A proline, held in a loop between a histidine and a valine, marked the site on the target, a DinB-like domain-containing protein from Paenibacillus. All structures and binding effects described here were computed, and none was measured.

Target sequence: MLHPNTIKVREQIWNFAGSLDEPILNEHARPDQWTIAQVMEHLYLMETAITDRLAHTIQQDEPTPAPVSGATATPSFHLTLDRSRHIPAPPAMVPADKHLTLTELRARLDRSRSRLEETIQTASSEDLHLKTMNHPVFGPLTLEEWNEFIGLHEQRHLEQMKEIHAALTAAD

Starting minibinder sequence: MSFDFSKLTEREQELLILAIETYSEAFANGEDFSLDEFRPIVPPEMVEKLKELFWDYMTEEGGF

Modelled complex:
Amino acid sequence: MLHPNTIKVREQIWNFAGSLDEPILNEHARPDQWTIAQVMEHLYLMETAITDRLAHTIQQDEPTPAPVSGATATPSFHLTLDRSRHIPAPPAMVPADKHLTLTELRARLDRSRSRLEETIQTASSEDLHLKTMNHPVFGPLTLEEWNEFIGLHEQRHLEQMKEIHAALTAAD
Amino acid sequence: MSFDFSKLTEREQELLILAIETYSEAFANGEDFSLDEFRPIVPPEMVEKLKELFWDYMTEEGGF
């Protein structure tokens, strides 16, 4: 079963996005920032990628765990970095489309969510609690923790979308 | 996309670029990756610094 917060956050995203006029969805608050639609496309890309990894991990006999796991959460990140050097963003995470309608976004996100739900439903309790996938920063997370993580990731991006919207309406 | 590297030491820039490239390849191939894989090749405090830098980069540029 999907984590309750993961379900709740997706509903909050639809309530927020459904309240917007279509032009706002695709308007850049700043030239170098994603639009709200692009953030939503990113959510689709991430859910698809995580689902692919979950499906693969569920079918494996045994994951290779990191030597130590658990309480490695770092409380804060404070470095300010100079923007004078370019590194390409990872292509699979970066939204490619310049303009997306809410209808197109709904179709994509409903599809990726349905696939995620089906994938979680195939997992045993042993799969969910014993198998892991690495988060690049946080290290090994159980599949149940990934189930919750999707919602936390979407919640952070919902706050980003609200900030974009606030910037767009403040400029008017 | 622009990410500001100029306040990093040369070594920090090299490691961050390597981490981003390694993660991007692992992500594209559906492969597992953790920055803890850098522990054998850098001082321990550098791994923790690299995790902070990578998080900042990915939340700003990579969609974390």

That proline, Pro136, was surrounded by the binder's Tyr23, Phe33, Leu35, Phe54 and Phe64. Binder Phe27 lay against target Met46, Ala49, Ala92 and Met93, while binder Asp32 formed a salt bridge with target Arg53. Each step made changes to the best binder so far, called the incumbent, and these were carried forward only if the variant replaced it.

## Step 1: The terminal residue

The phenylalanine 64 to aspartate variant looked, in prediction, like a far worse binder than the starting design. The ring had rested on target His135 and Pro136, and without it no reliable pose emerged. A small, charged side chain probably could not replace that packing.

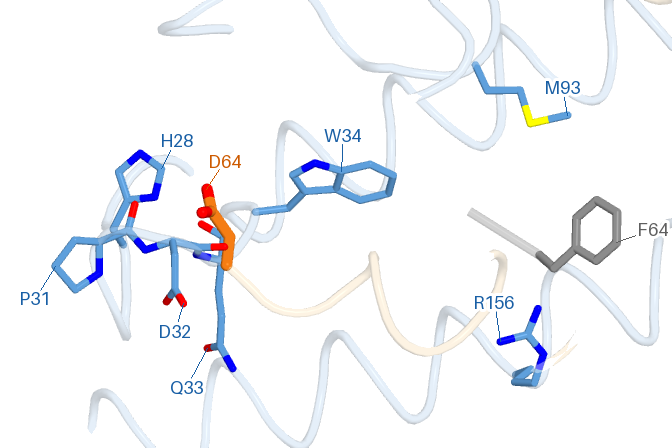
Phenylalanine 64 (gray) to aspartate (orange), overlaid on the earlier pose, with target residues including Trp34, Met93 and Arg156 in blue. Only one of the repeated predictions is pictured each time, with dashes for its possible hydrogen bonds; the text goes by what most predictions agree on, which may be fewer bonds.

## Step 2: A third-helix tyrosine

Where tyrosine 57 was changed to alanine, predicted affinity fell steeply. The tyrosine had only grazed target Pro88 and Ala89, too little to explain why the variant could not be placed confidently. Its ring may have supported the binder's own fold.

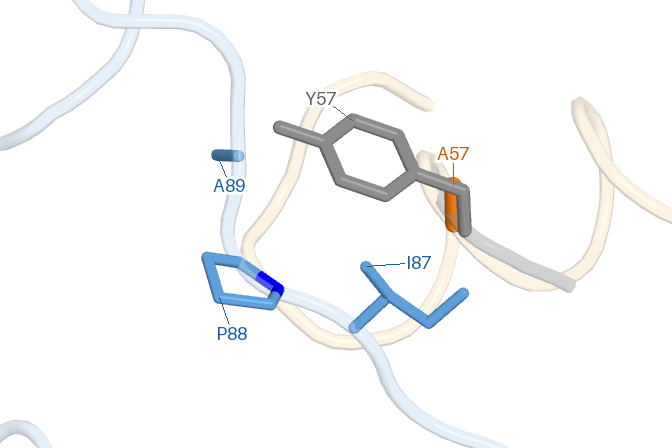
Tyrosine 57 to alanine, beside target Ile87, Pro88 and Ala89.

## Step 3: Positions 22 and 63

Checked in silico, threonine 22 to serine with glycine 63 to leucine looked like an upgrade, and both were kept. Position 22 made no lasting contact in either form. Gly63 had offered backbone hydrogen bonds to target His42, His153 and His157. In a shifted pose, leucine retained the His42 bond and nestled against target Trp34, Pro90 and Met93. This nonpolar packing plausibly helped, although neither change was tested alone.

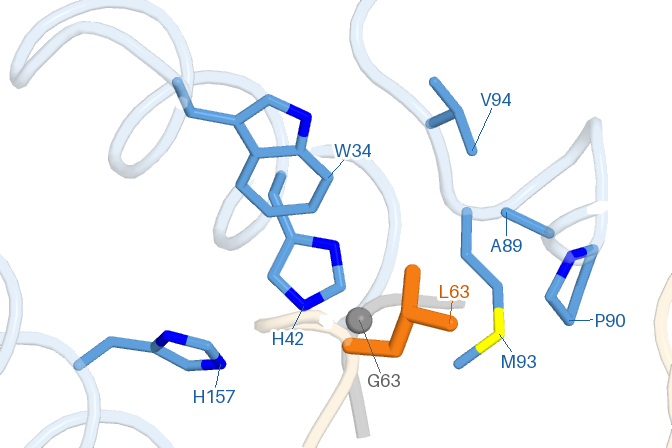
Glycine 63 to leucine, among target Trp34, His42, Pro90 and Met93.

## Step 4: Positions 23, 34 and 63

For tyrosine 23 to glutamate, serine 34 to aspartate and leucine 63 to tyrosine, the prediction was severely impaired binding. No dependable pose remained. Charge had replaced a ring beside target Met93 and Pro136, another charge had appeared by target Asn134, and added bulk faced target Trp34. Any of these could have been responsible.

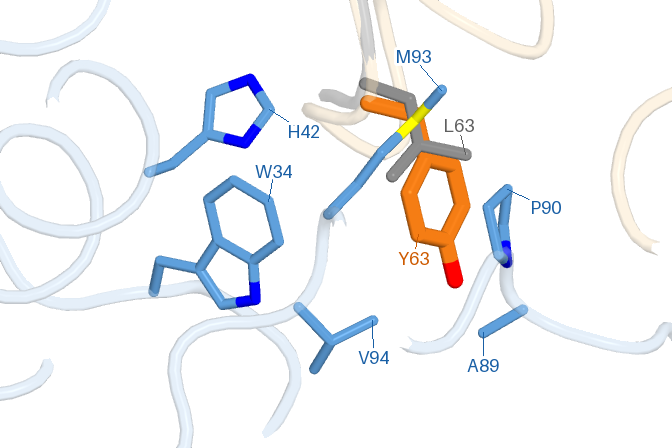
Leucine 63 to tyrosine, among target Trp34, His42 and Met93.

## Step 5: Positions 18, 24 and 64

With leucine 18 to valine, serine 24 to alanine and phenylalanine 64 to tryptophan, computed affinity was lower than the incumbent's. The pose moved, and the smaller residues gave up target Leu79 and Pro90, respectively. Tryptophan reached target Met46, Trp146, Phe149 and His153 but left Met93 and Pro136, so the new packing apparently did not repay the losses.

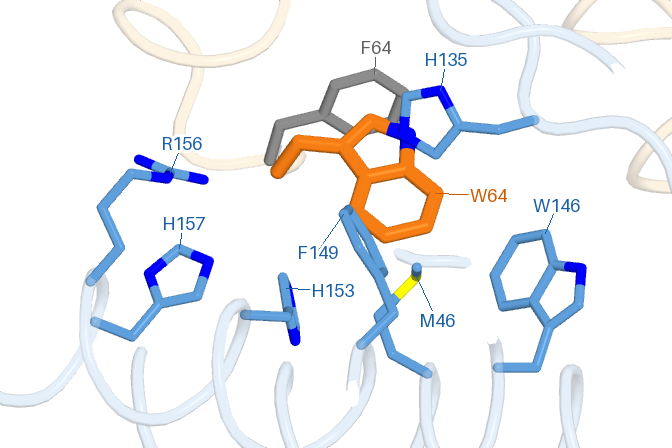
Phenylalanine 64 to tryptophan, near target His135, Trp146 and Phe149.

## Step 6: Positions 18, 27 and 54

After leucine 18 to methionine, phenylalanine 27 to methionine and phenylalanine 54 to tryptophan, the modelled grip was much looser. Trp54 still covered target Pro136 and Val137, but Met18 left target Leu79, and Met27 lost the whole patch around target Met46 and Met93. That patch may need a rigid ring, though the change was not isolated.

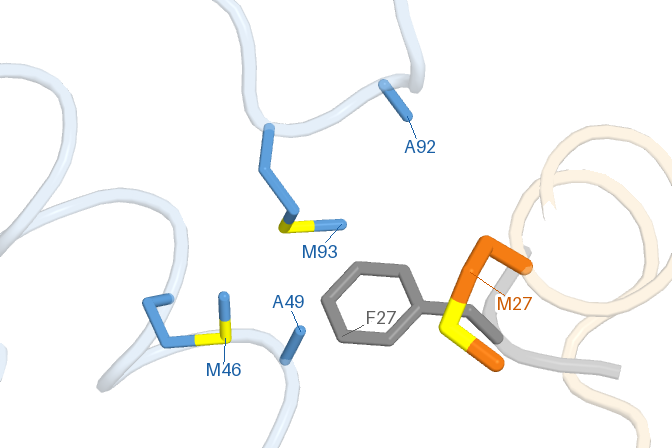
Phenylalanine 27 to methionine, with target Met46, Ala49, Ala92 and Met93.

## Step 7: Positions 31, 32 and 51

The variant combining glutamate 31 to lysine, aspartate 32 to threonine and lysine 51 to valine looked like a far poorer binder in the model. Its placement became uncertain. Threonine could not reproduce the salt bridge to target Arg53, which Lys31 may also have repelled, and valine lacked the long chain that had touched target Val137.

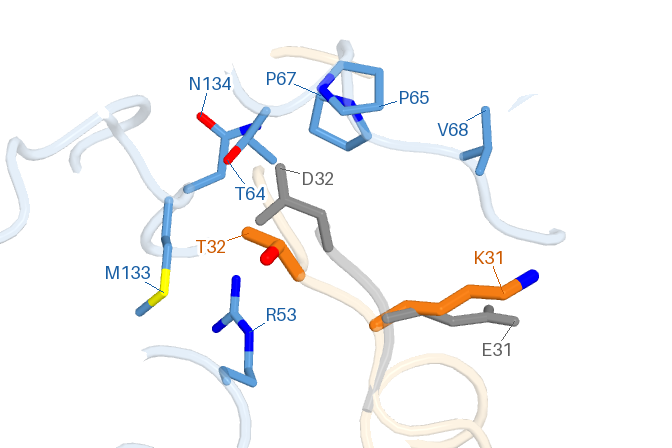
Aspartate 32 to threonine and glutamate 31 to lysine, overlaid on the earlier pose near target Arg53 and Asn134.

## Step 8: A first-helix alanine

Where alanine 28 became serine, predicted affinity was preserved, and the incumbent stayed. Both residues merely brushed target Ala92, so the added hydroxyl seemed to have little to gain or disturb.

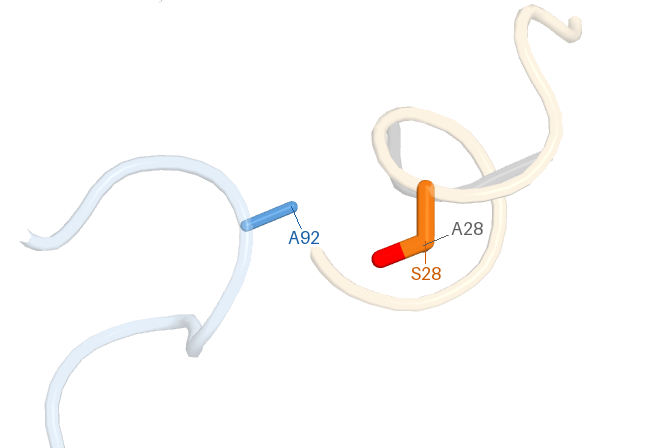
Alanine 28 to serine, beside target Ala92.

## Step 9: Positions 35, 59 and 64

In silico, leucine 35 to valine, threonine 59 to valine and phenylalanine 64 to leucine amounted to a downgrade. Val35 kept its backbone hydrogen bond to target Pro136 but no longer packed against it or Val137. Leu64 also left that proline as the pose shifted, while position 59 stayed marginal. The smaller side chains probably covered this loop less well.

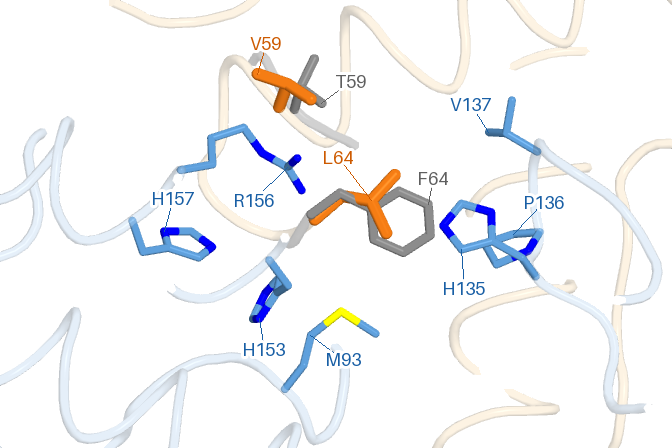
Phenylalanine 64 to leucine and threonine 59 to valine, near target His135, Pro136 and Arg156.

## Step 10: Positions 23 and 34

Modelling tyrosine 23 to isoleucine with serine 34 to glutamine gave greatly impaired binding. The original residues had met target Met93, Pro136 and Asn134, whereas the variant found no convincing pose. Isoleucine may have lacked the ring's reach, although glutamine could have contributed.

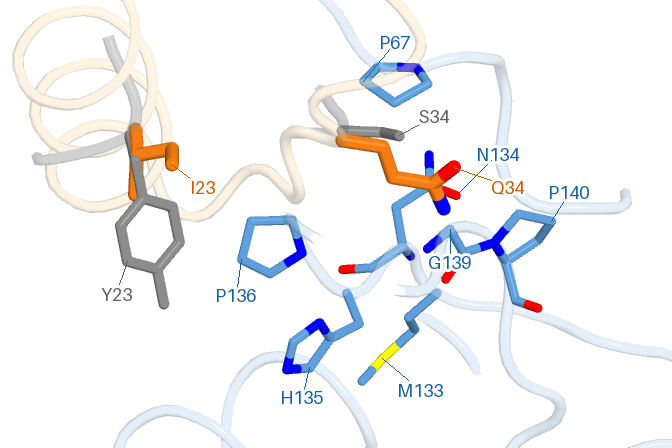
Tyrosine 23 to isoleucine and serine 34 to glutamine, overlaid on the earlier pose near target Asn134 and Pro136.

## Step 11: A charge reversal

For glutamate 14 to lysine, expected affinity was lower than the incumbent's. Faint contact with target Leu79 and Leu81 disappeared, the pose moved, and binder Met1 met the target's Asp32. These contacts did not clearly explain the decline.

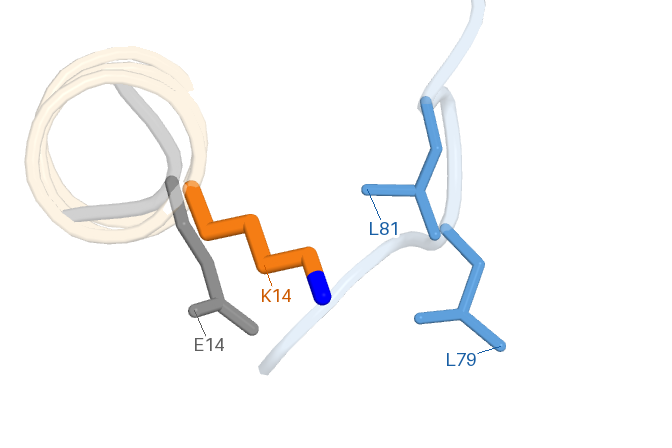
Glutamate 14 to lysine, near target Leu79 and Leu81.

## Step 12: Positions 2, 21 and 37

With serine 2 to lysine, glutamate 21 to glutamine and glutamate 37 to glutamine, the predicted grip was tighter, and all three entered the incumbent. Positions 2 and 21 remained peripheral, position 37 lost a hydrogen bond to target Ser69, and binder Leu18 gained target Phe77. The contacts offered no clear cause, though reducing the binder's negative charge may have helped.

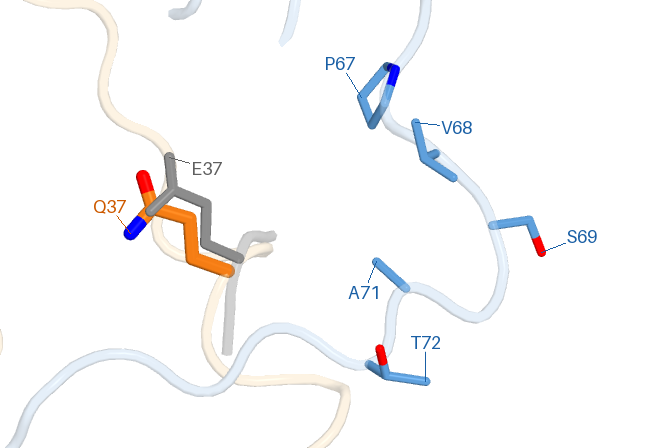
Glutamate 37 to glutamine, near target Val68, Ser69 and Ala71.

## Step 13: An indole at position 23

The tyrosine 23 to tryptophan variant was predicted to be a worse binder than the incumbent. Tryptophan still lay on target Met93 and Pro136, but binder Leu63 lost target Ala89. The larger ring perhaps fitted the same space less comfortably.

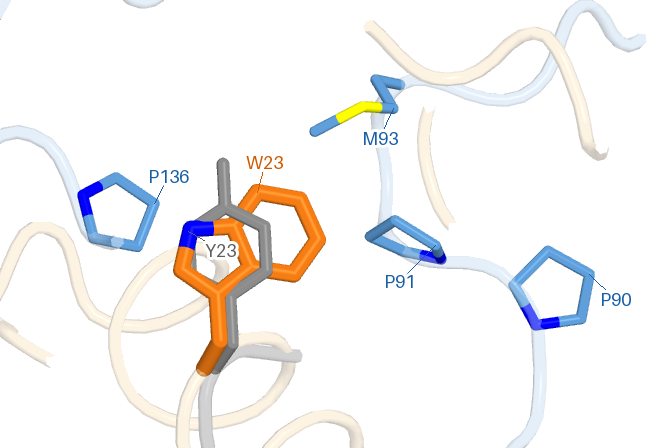
Tyrosine 23 to tryptophan, with target Pro90, Met93 and Pro136.

## Step 14: The amino-terminal loop

Where phenylalanine 5 was changed to alanine, computed affinity slipped. Alanine still touched target Ile87, but binder Leu63 and Phe64 both lost target Met93. The ring may have helped seat the binder beyond its own contact.

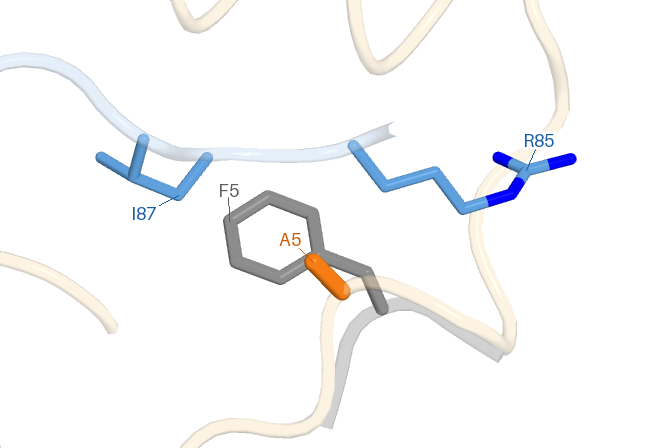
Phenylalanine 5 to alanine, beside target Arg85 and Ile87.

## Step 15: A branched chain at position 23

The calculation for tyrosine 23 to leucine indicated severely impaired binding. Leucine touched target Pro90 instead of Met93 and Pro136, and binder Phe27 lost target Met46. Together with the tryptophan result, this suggested that the position needed an aromatic ring of about tyrosine's size.

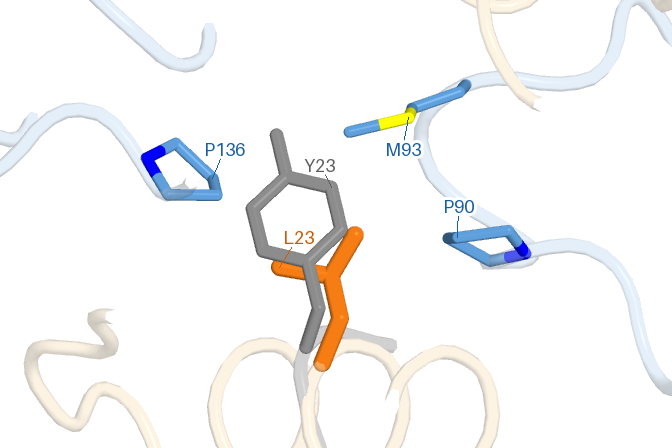
Tyrosine 23 to leucine, with target Pro90, Met93 and Pro136.

## Step 16: Positions 38, 41 and 64

With phenylalanine 38 to histidine, isoleucine 41 to serine and phenylalanine 64 to glutamine, predicted affinity was far below the incumbent's. No trustworthy pose was found. Ile41 had rested on target Phe77, and Phe64 on target Met93, His135 and Pro136, surfaces that polar replacements probably suited poorly. Phe38, with no stable target contact, may have served the fold.

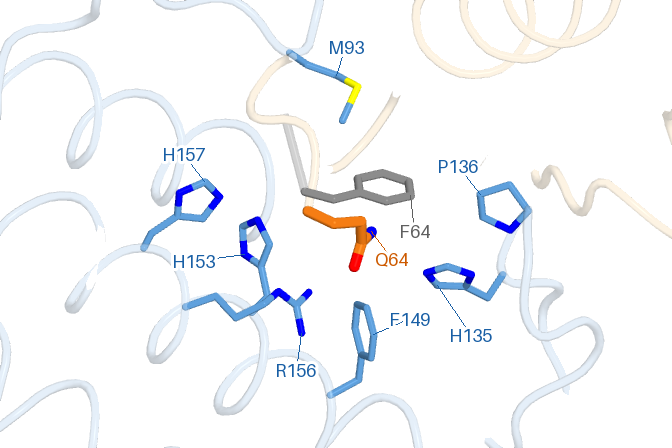
Phenylalanine 64 to glutamine, overlaid on the earlier pose near target Met93, His135 and Pro136.

## Step 17: A ring at position 24

The serine 24 to phenylalanine variant's modelled grip was tighter than before, and it became the incumbent. Serine had reached only target Pro90. In an adjusted pose, phenylalanine spread across target Ile87, Pro88, Ala89, Pro90 and Met93, probably burying nonpolar surface that serine had left open.

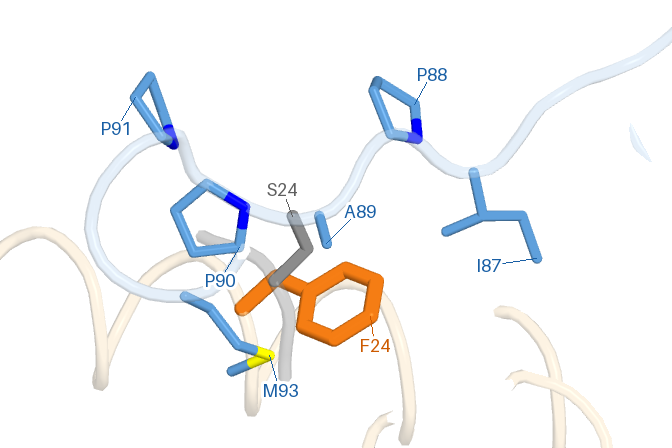
Serine 24 to phenylalanine, with target Ile87 through Pro91 and Met93.

## Step 18: Positions 24, 28 and 59

Assessed computationally, phenylalanine 24 to serine, alanine 28 to threonine and threonine 59 to valine looked like a downgrade. Position 24 retreated to target Pro90 alone, position 28 lost that proline, and Val59 made no lasting contact. This agreed with the preceding step, although the accompanying changes may have shared the cost.

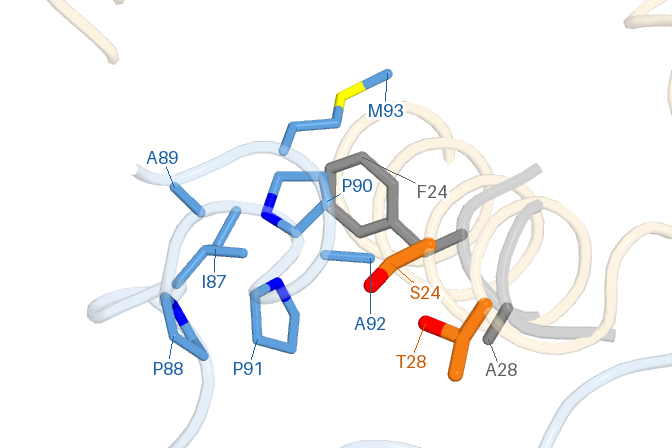
Phenylalanine 24 to serine and alanine 28 to threonine, along target Ile87 through Met93.

## Step 19: Positions 14 and 32

For glutamate 14 to leucine with aspartate 32 to phenylalanine, the model returned greatly impaired binding. Position 14 stayed peripheral. Phe32 lay against target Arg53, Met133 and Asn134, but the salt bridge to Arg53 and hydrogen bonds to Asn134 were gone. Packing seemed a poor substitute, even with a new salt bridge between binder Glu10 and target Arg83.

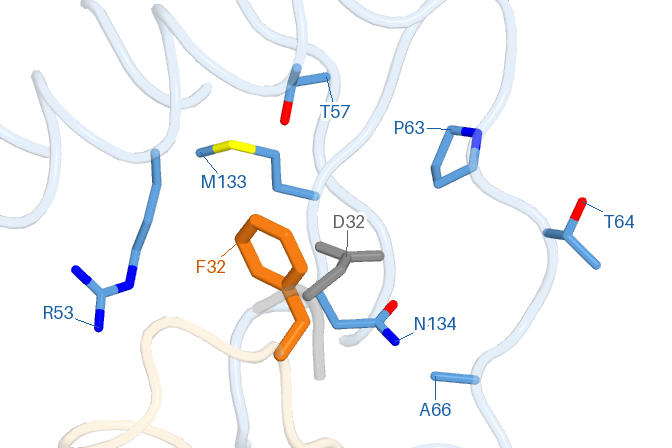
Aspartate 32 to phenylalanine, near target Arg53, Met133 and Asn134.

## The resulting design

The best design overall arose in step 17 and was predicted to bind far better than the start. It carried serine 2 to lysine, glutamate 21 to glutamine, threonine 22 to serine, serine 24 to phenylalanine, glutamate 37 to glutamine and glycine 63 to leucine.

Final sequence: MKFDFSKLTEREQELLILAIQSYFEAFANGEDFSLDQFRPIVPPEMVEKLKELFWDYMTEEGLF

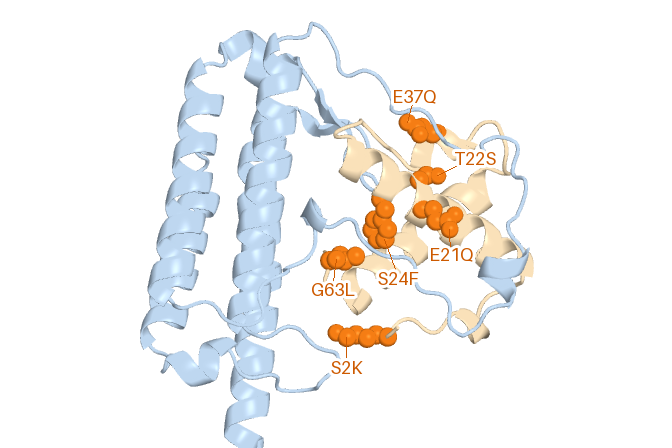
The final complex, with the target pale blue, the binder pale orange and side chains differing from the start as orange spheres.

The predictions favored an aromatic face on the binder's first helix: Tyr23 spanning target Met93 and Pro136, Phe24 along target Ile87 to Pro90, and Phe27 against target Met46 and Ala49. Around target Pro136 and Val137, the modelled interface relied on the binder's large nonpolar Leu35, Phe54, Trp55 and Phe64. Binder Leu63 covered target Trp34, and binder Asp32 supplied a carboxylate for target Arg53 and Asn134. Single changes supported the choices at positions 23, 24 and 64, along with retaining the binder's Phe5 and Tyr57, while the rest depended on combined changes or contacts alone.

The predictions disfavored shrinking these aromatic residues, placing charged or polar groups on the nonpolar patches, and removing the carboxylate at position 32. They also gave no general reward for bulk, since every variant introducing tryptophan fell behind. Larger side chains were favored where a small residue had faced open nonpolar surface.